# Designing a minibinder against a DUF960 protein

The target is a DUF960 domain-containing protein from Bacillota.

Target sequence: MFDKENRYITRGINEKIDLQLQILLWSLVDNLKIEKDYLQVFKLSRAGDVINIEHTQEVPEYKSFIKINAKDLEFNEDIKIYVIDSGVYSTMLLPEEY

Starting binder sequence: QYLYFLATDDDGNYLVIIIDAETLDAVIAVTSSESDFEMRVEFDGYTFIFKKENGEFKLISAKK

Predicted structure:
Amino acid sequence: MFDKENRYITRGINEKIDLQLQILLWSLVDNLKIEKDYLQVFKLSRAGDVINIEHTQEVPEYKSFIKINAKDLEFNEDIKIYVIDSGVYSTMLLPEEY
Amino acid sequence: QYLYFLATDDDGNYLVIIIDAETLDAVIAVTSSESDFEMRVEFDGYTFIFKKENGEFKLISAKK
């Protein structure tokens, strides 16, 4: 699931999420230590120089919170992001692009 | 070549995330104490050493 060689992003992700942050989210999926659900959900919010990242999946249930120092990253709004494995490829997208 | 993210979780752990920007291989290293002031991370044949200065971890060296 979530093969590194078959990963795609939507136009909405490309426009709203800096490349460094995209790479971070993919790495959080890759480093998940339990069985991966096909749907990975990220909720990002900014508080000053810190970005809060909530990472969840439904089955098996997982929820984590991390805070990153992101002074140099452009990020101006709270945003929900899906990462979905479709079998032969996976996609990072906004919920409205689903 | 490498991206670094310095993070904390809700349990008060410090995380260092190192990503090879070419291969997208990554490691997440975790330490569980605010009294820890050095993190050593083995990744991609390198030893990365981070040191806590003024409440922030900073990369000190990356050596094979």
């Amino acid at each position: 699931m979530f093969d590194k060689e078959n990963r795609y992003i939507t136009r909405g992700i490309n426009e709203k999420i800096d490349l460094q942050l995209q790479i971070l989210l993919w790495s959080l999926v890759d480093n998940l230590k339990i069985e991966k659900d096909y749907l990975q959900v990220f909720k990002l919010s900014r508080a000053g120089d810190v970005i809060n990242i909530e990472h969840t999946q439904e089955v098996p249930e997982y929820k984590s919170f991390i805070k990153i120092n992101a002074k140099d990253l452009e990020f101006n709004e709270d945003i929900k992001i899906y990462v979905i494995d479709s079998g032969v490829y996976s996609t990072m997208l906004l919920p409205e692009e689903y | 070549q490498y991206l670094y993210f310095l993070a904390t979780d809700d349990d008060g752990n410090y995380l260092v995330i190192i990503i090879d920007a070419e291969t997208l291989d990554a490691v997440i290293a975790v330490t569980s104490s605010e009294s820890d002031f050095e993190m050593r991370v083995e990744f991609d044949g390198y030893t990365f050493i981070f040191k806590k200065e003024n409440g922030e971890f900073k990369l000190i060296s990356a050596k094979k």

All structures and binding effects here are model predictions, and experiments might show something different.

## The binder's first three strands and the loop

The first mutant is Asp10→Trp/Ile19→Gln/Leu24→Asp. In the starting binder, loop residue Asp10 rests against target Phe65 and forms a salt bridge with Lys67. Ile19, on strand 2, touches target Ile23 and Ser27, while Leu24, on strand 3, touches target Lys4 and Ile23. The combination is expected to reduce affinity sharply, and no reliable complex emerges. Losing a salt bridge and making hydrophobic contacts polar could each contribute.

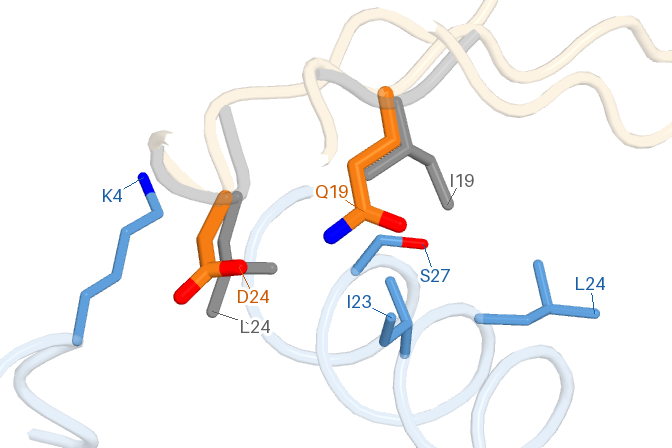
Ile19→Gln/Leu24→Asp overlaid on the parent complex near target Lys4, Ile23, Leu24 and Ser27, with old side chains gray, new ones orange and target residues blue. Dashes in these pictures mark polar contacts in a single prediction; only those that persist from model to model count as bonds in the text.

Ala7→Ser changes a strand 1 residue that sits against target Ile68. It is predicted to be very harmful, leaving the binding mode uncertain. Serine adds only a hydroxyl, but burying that group against a hydrocarbon without a hydrogen-bond partner is probably costly.

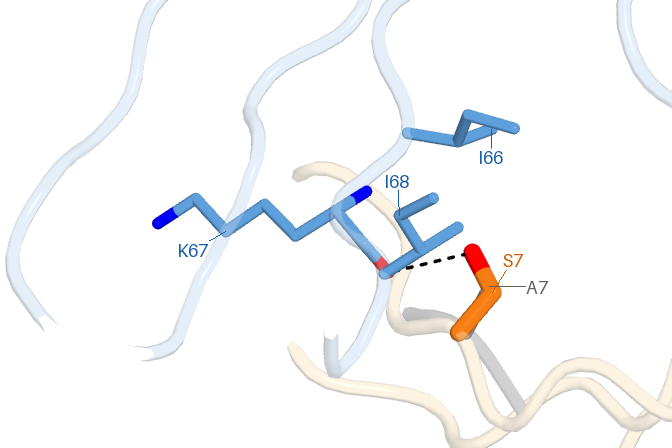
Ala7→Ser beside target Ile66, Lys67 and Ile68.

On strand 2, Leu15→Ile alters a residue that only grazes target Ile66. The substitution is predicted to be harmless, with no real gain, and the parent sequence stays. Isoleucine keeps the same glancing contact, although binder Phe5 loses touch with target Ile68. So marginal a contact seems to accept either isomer.

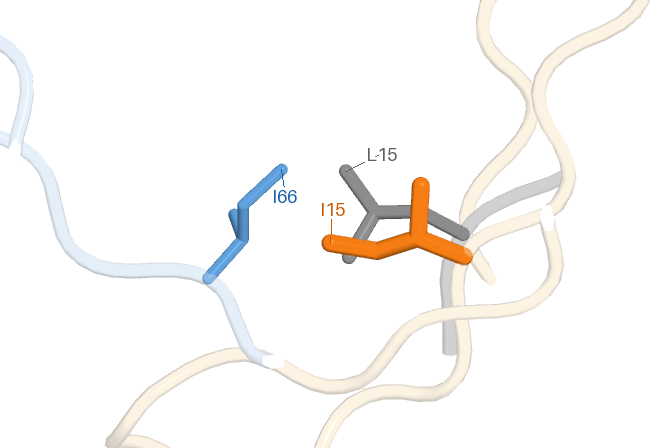
Leu15→Ile beside target Ile66.

Next comes Asp9→Asn/Asp10→Glu/Ile28→Phe. Asp9 brushes target Phe65 and Ile66, Asp10 contacts target Phe65 and Lys67, and Ile28, on strand 3, meets target Asn31. This mutant is expected to enhance affinity and becomes the parent sequence.

Asn9 remains peripheral. Glu10 gives up the salt bridge but hydrogen-bonds to the backbone of target Phe65, including through its own backbone. Phe28 spreads across target Ser27, Leu28 and Asn31. Better backbone pairing and broader coverage of the helix are both plausible causes, and their contributions cannot be separated.

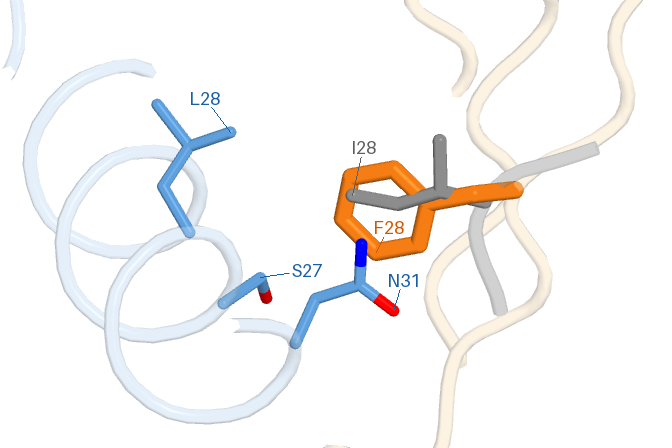
Ile28→Phe against target Ser27, Leu28 and Asn31.

Glu10→Trp replaces the residue now hydrogen-bonded to target Phe65. It is computed to be strongly unfavorable, with no dependable placement of the binder. Tryptophan still has a backbone, so the likely problem is the side chain: a bulky ring may not support the loop geometry that an acidic residue allows.

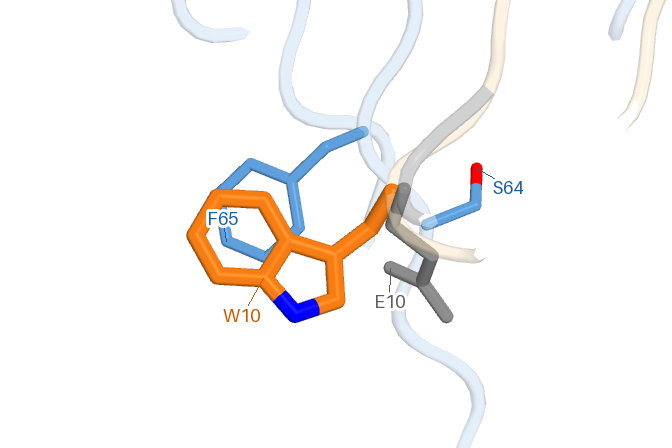
Glu10→Trp near target Ser64 and Phe65.

## Strand 3 and the helical face

Binder Asp25 forms a salt bridge with target Lys4, and Asp25→Glu lengthens it by one methylene. A large loss of affinity is expected, and the model cannot settle on a complex. Since the charge is unchanged, reach or flexibility probably matters here.

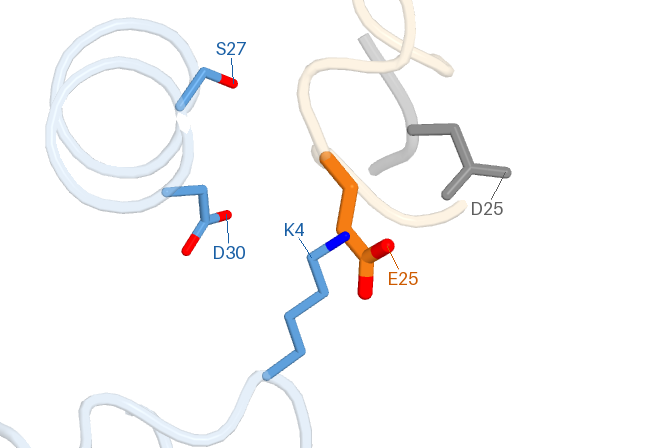
Asp25→Glu overlaid on the parent complex near target Lys4, Ser27 and Asp30.

In Leu3→Met/Ala26→Glu, the original leucine lies against target Gln20 and Ile23, and the alanine just reaches target Ser27. The pair is predicted to be very harmful, and docking becomes uncertain. Glutamate may be repelled by nearby target Asp30, though the more flexible methionine could also be responsible.

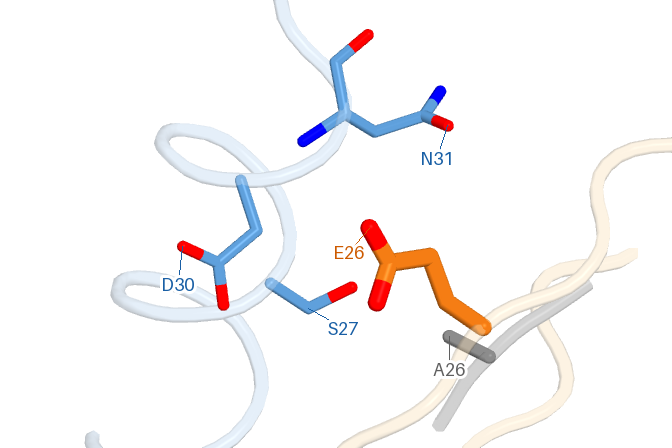
Ala26→Glu near target Ser27, Asp30 and Asn31.

Asn9→Gln/Glu10→Met/Phe28→Leu revisits the positions changed earlier. Asn9 skims target Phe65 and Ile66, Glu10 bonds to target Phe65, and Phe28 covers target Ser27, Leu28 and Asn31. The result is computed to be highly unfavorable, without a trustworthy complex. Removing the loop's carboxylate and the aromatic ring together may weaken separate parts of the interface.

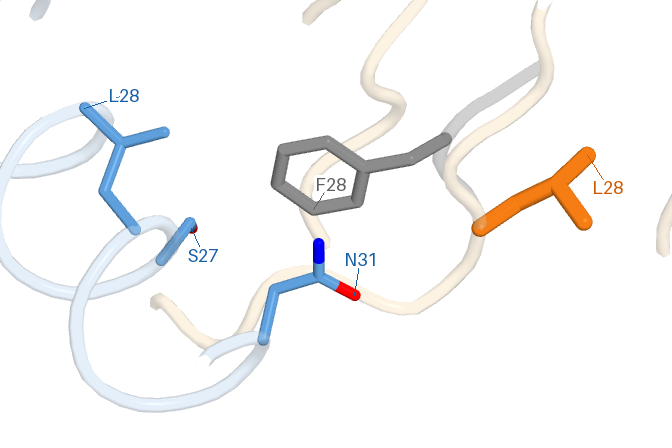
Phe28→Leu overlaid on the parent complex at target Ser27, Leu28 and Asn31.

The mutant Leu3→Met/Phe28→Lys/Glu56→Lys changes the leucine on target Gln20 and Ile23, the ring over target Leu28, and a strand 6 glutamate at the fringe of target Asn69. It is expected to reduce affinity greatly, and no clear binding mode remains. Lysine seems a poor cover for a hydrophobic patch, but it is not tested alone.

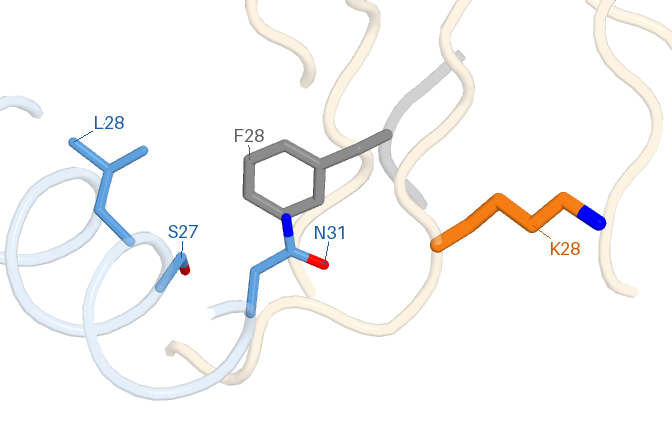
Phe28→Lys overlaid on the parent complex at target Ser27, Leu28 and Asn31.

## The loop and strands 1 and 2

Asp11→Asn neutralizes a binder loop residue with no persistent target contact. This is predicted to be very harmful. Asn11 makes no lasting contact either, so the contacts do not explain the result; an effect on loop shape or overall charge is possible.

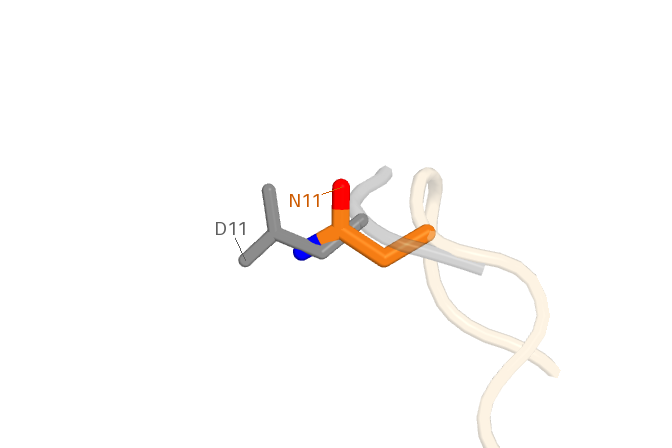
Asp11→Asn, with no target residue close enough to draw.

Ala7→Leu enlarges the side chain facing target Ile68. The substitution is computed to be strongly unfavorable. The binder adopts a different placement, in which Leu7 only brushes target Gln20 and Asn69. Taken with the serine mutant, this suggests that the site needs a residue both small and nonpolar.

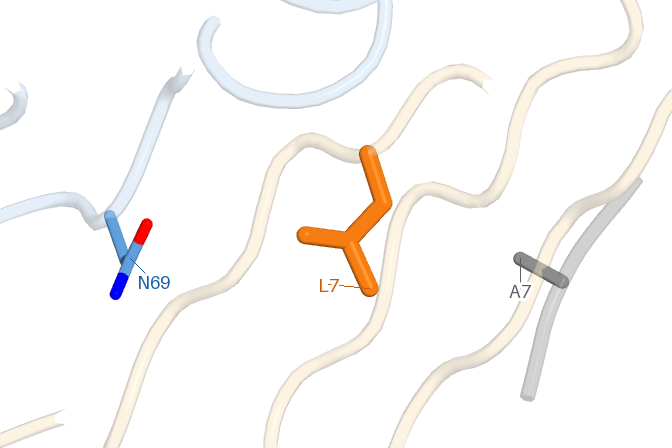
Ala7→Leu near target Asn69, with the old binder overlaid on the new placement.

Val16→Ala trims a strand 2 residue that has no regular contact with the target. It is expected to enhance affinity, and the mutant becomes the parent sequence. Ala16 also stays clear of the target, so no contact accounts for the gain. Strand side chains alternate between faces, and this one may influence the binder's internal packing.

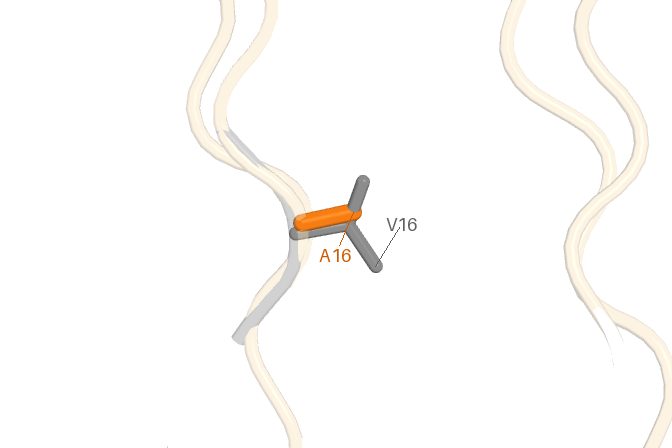
Val16→Ala, with no target residue within drawing range.

Its neighbor Ile17 leans on target Leu24, and Ile17→Arg puts a long, charged side chain there. A steep drop in affinity is predicted, with no convincing complex. Arginine probably fits this hydrophobic site poorly and would have to shed water to enter it.

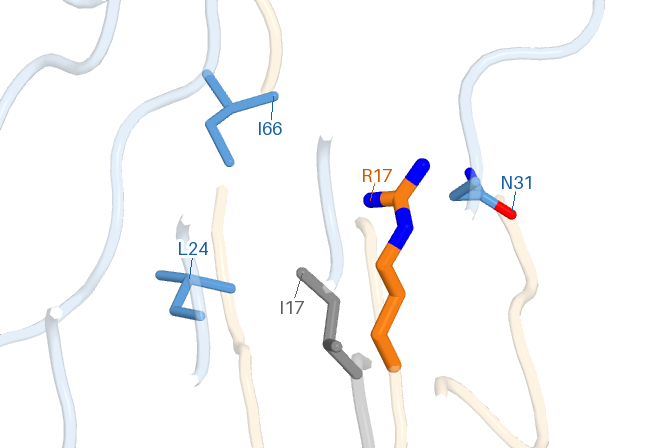
Ile17→Arg overlaid on the parent complex near target Leu24, Asn31 and Ile66.

Phe5→Leu/Ile19→Tyr changes two central binder residues. Phe5 spans target Gln20, Leu24 and Ile68, while Ile19 now touches target Ile23, Leu24 and Ser27. Together the substitutions are computed to be very unfavorable, and the binder has no reliable position. Leucine might leave a cavity, or tyrosine might crowd the helix.

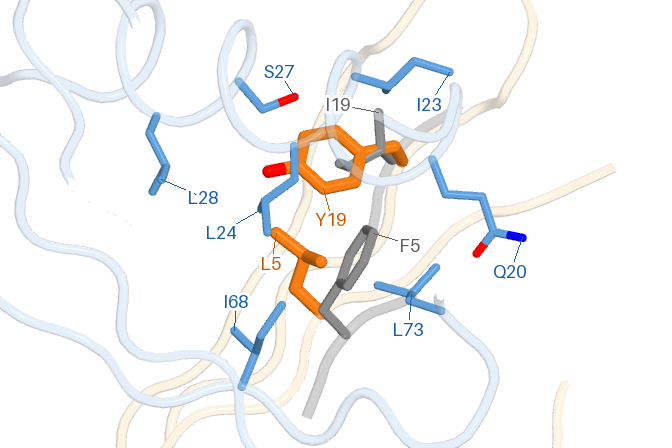
Phe5→Leu/Ile19→Tyr overlaid on the parent complex among target Gln20, Ile23, Leu24, Ser27 and Ile68.

With Leu3→Lys/Glu10→Gly, the affected contacts are those of Leu3 with target Gln20 and Ile23 and of Glu10 with target Phe65. The mutant is predicted to be severely harmful, and its docking is unresolved. A charge beside target Ile23 or a floppier loop could explain this.

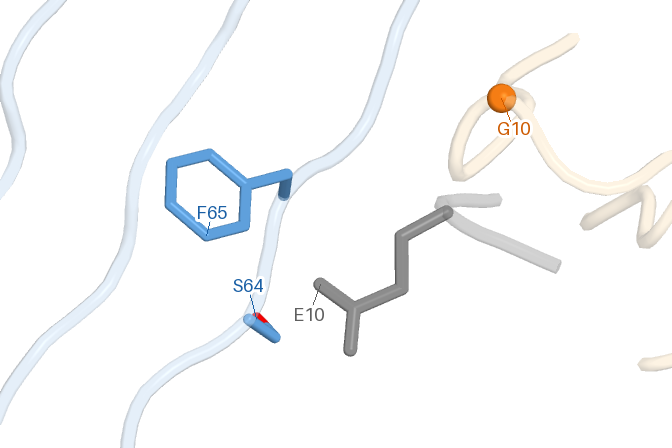
Glu10→Gly near target Ser64 and Phe65.

## Contacts around the rim

Glu10→Met/Ala26→Val replaces the glutamate bonded to target Phe65 and the alanine lightly touching target Ser27. It is expected to reduce affinity substantially, again giving no credible complex. Methionine lacks glutamate's polar end, and valine may crowd the helix; either could be the cause.

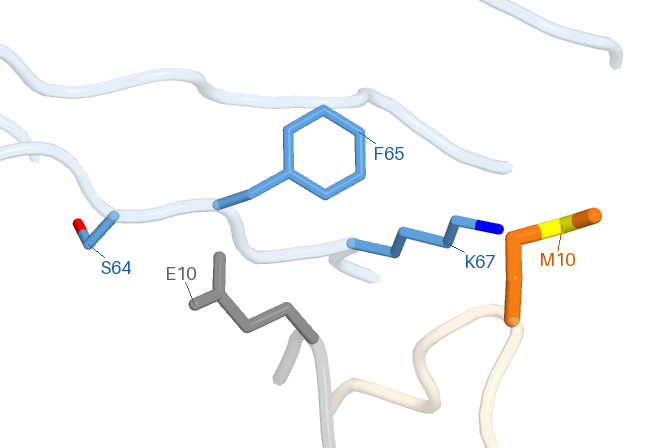
Glu10→Met overlaid on the parent complex near target Ser64, Phe65 and Lys67.

Leu3→Val/Leu24→Met changes two binder leucines. Leu3 contacts target Gln20 and Ile23, whereas Leu24 at this stage rests only on target Lys4. The pair is predicted to be helpful and is carried forward as the parent sequence.

Val3 retains the contact with target Ile23 but not Gln20. Met24 reaches target Lys4, Ile23, Trp26 and Ser27, while binder Phe28 slips off target Ser27. Methionine's flexible chain plausibly follows the helix surface better, and valine suits a β-strand, so either or both may help.

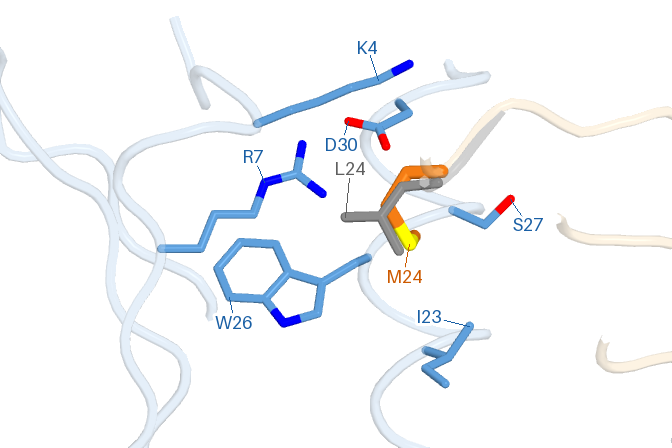
Leu24→Met among target Lys4, Ile23, Trp26 and Ser27.

Asn13→Arg adds a positive charge on strand 2, where the asparagine has no stable target contact. It is computed to be strongly unfavorable. Arg13 finds no steady partner, binder Glu10 loses a hydrogen bond to the backbone of target Phe65, and binder Met24 leaves target Ser27. The effect appears indirect, perhaps through a shift in the adjoining loop.

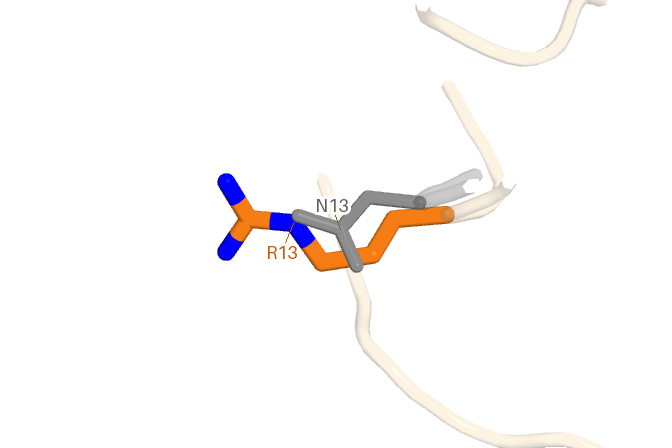
Asn13→Arg, with no target residue near enough to show.

In Phe5→Asp/Leu6→Asn/Glu10→Ile, the original Phe5 sits on target Gln20, Leu24 and Ile68, Leu6 pairs its backbone with target Asn69, and Glu10 bonds to target Phe65. Affinity is expected to fall sharply, and no well-defined complex forms. A carboxylate in the hydrophobic center is a likely liability, though the other substitutions may also disturb strand pairing.

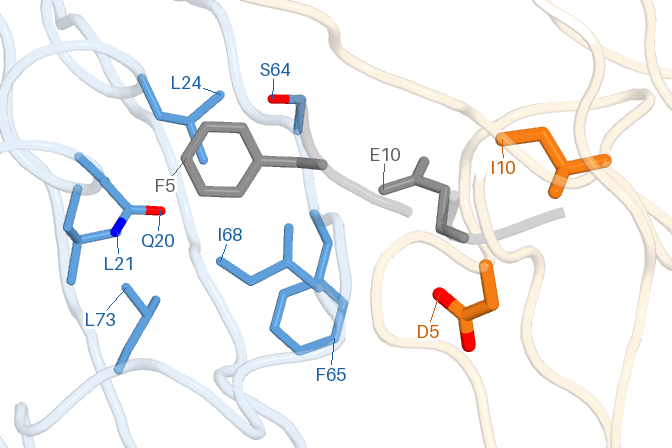
Phe5→Asp/Glu10→Ile overlaid on the parent complex near target Gln20, Leu24, Phe65 and Ile68.

## The complete interface

The best design carries Leu3→Val/Asp9→Asn/Asp10→Glu/Val16→Ala/Leu24→Met/Ile28→Phe. It is computed to be far more favorable than the starting binder, and its interface is predicted with confidence.

Final binder sequence: QYVYFLATNEDGNYLAIIIDAETMDAVFAVTSSESDFEMRVEFDGYTFIFKKENGEFKLISAKK

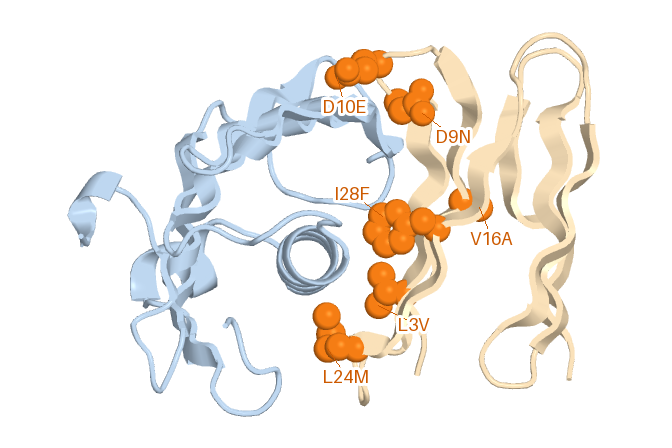
The whole final complex, with the target pale blue, the binder pale orange and side chains that differ from the start as orange spheres.

## What this target wants from a binder

The predictions favor a binder that pairs with the target's strand and covers the neighboring helix. The backbones of binder Leu6, Thr8 and Glu10 bond to target Asn69, Lys67 and Phe65, respectively. Position 10 appears to suit an acidic residue, with glutamate in the best design and tryptophan strongly disfavored. Position 7 is best left small and nonpolar, as alanine against target Ile68.

Over the helix, the predictions favor hydrophobic side chains: binder Val3, Phe5, Ile17 and Ile19 around target Ile23 and Leu24, a flexible Met24 reaching target Trp26, and an aromatic Phe28 on target Leu28 and Asn31. Apart from Ile17, the evidence for these comes from contacts and combined substitutions. At the edge, the short Asp25 is preferred over glutamate for pairing with target Lys4.

The models argue against putting charged or polar groups into the hydrophobic contacts, adding bulk at position 7, or assuming that residues away from the target are free to change. They favor keeping binder Asp11 and Asn13 and using alanine at position 16, although none of these makes a steady contact with the target.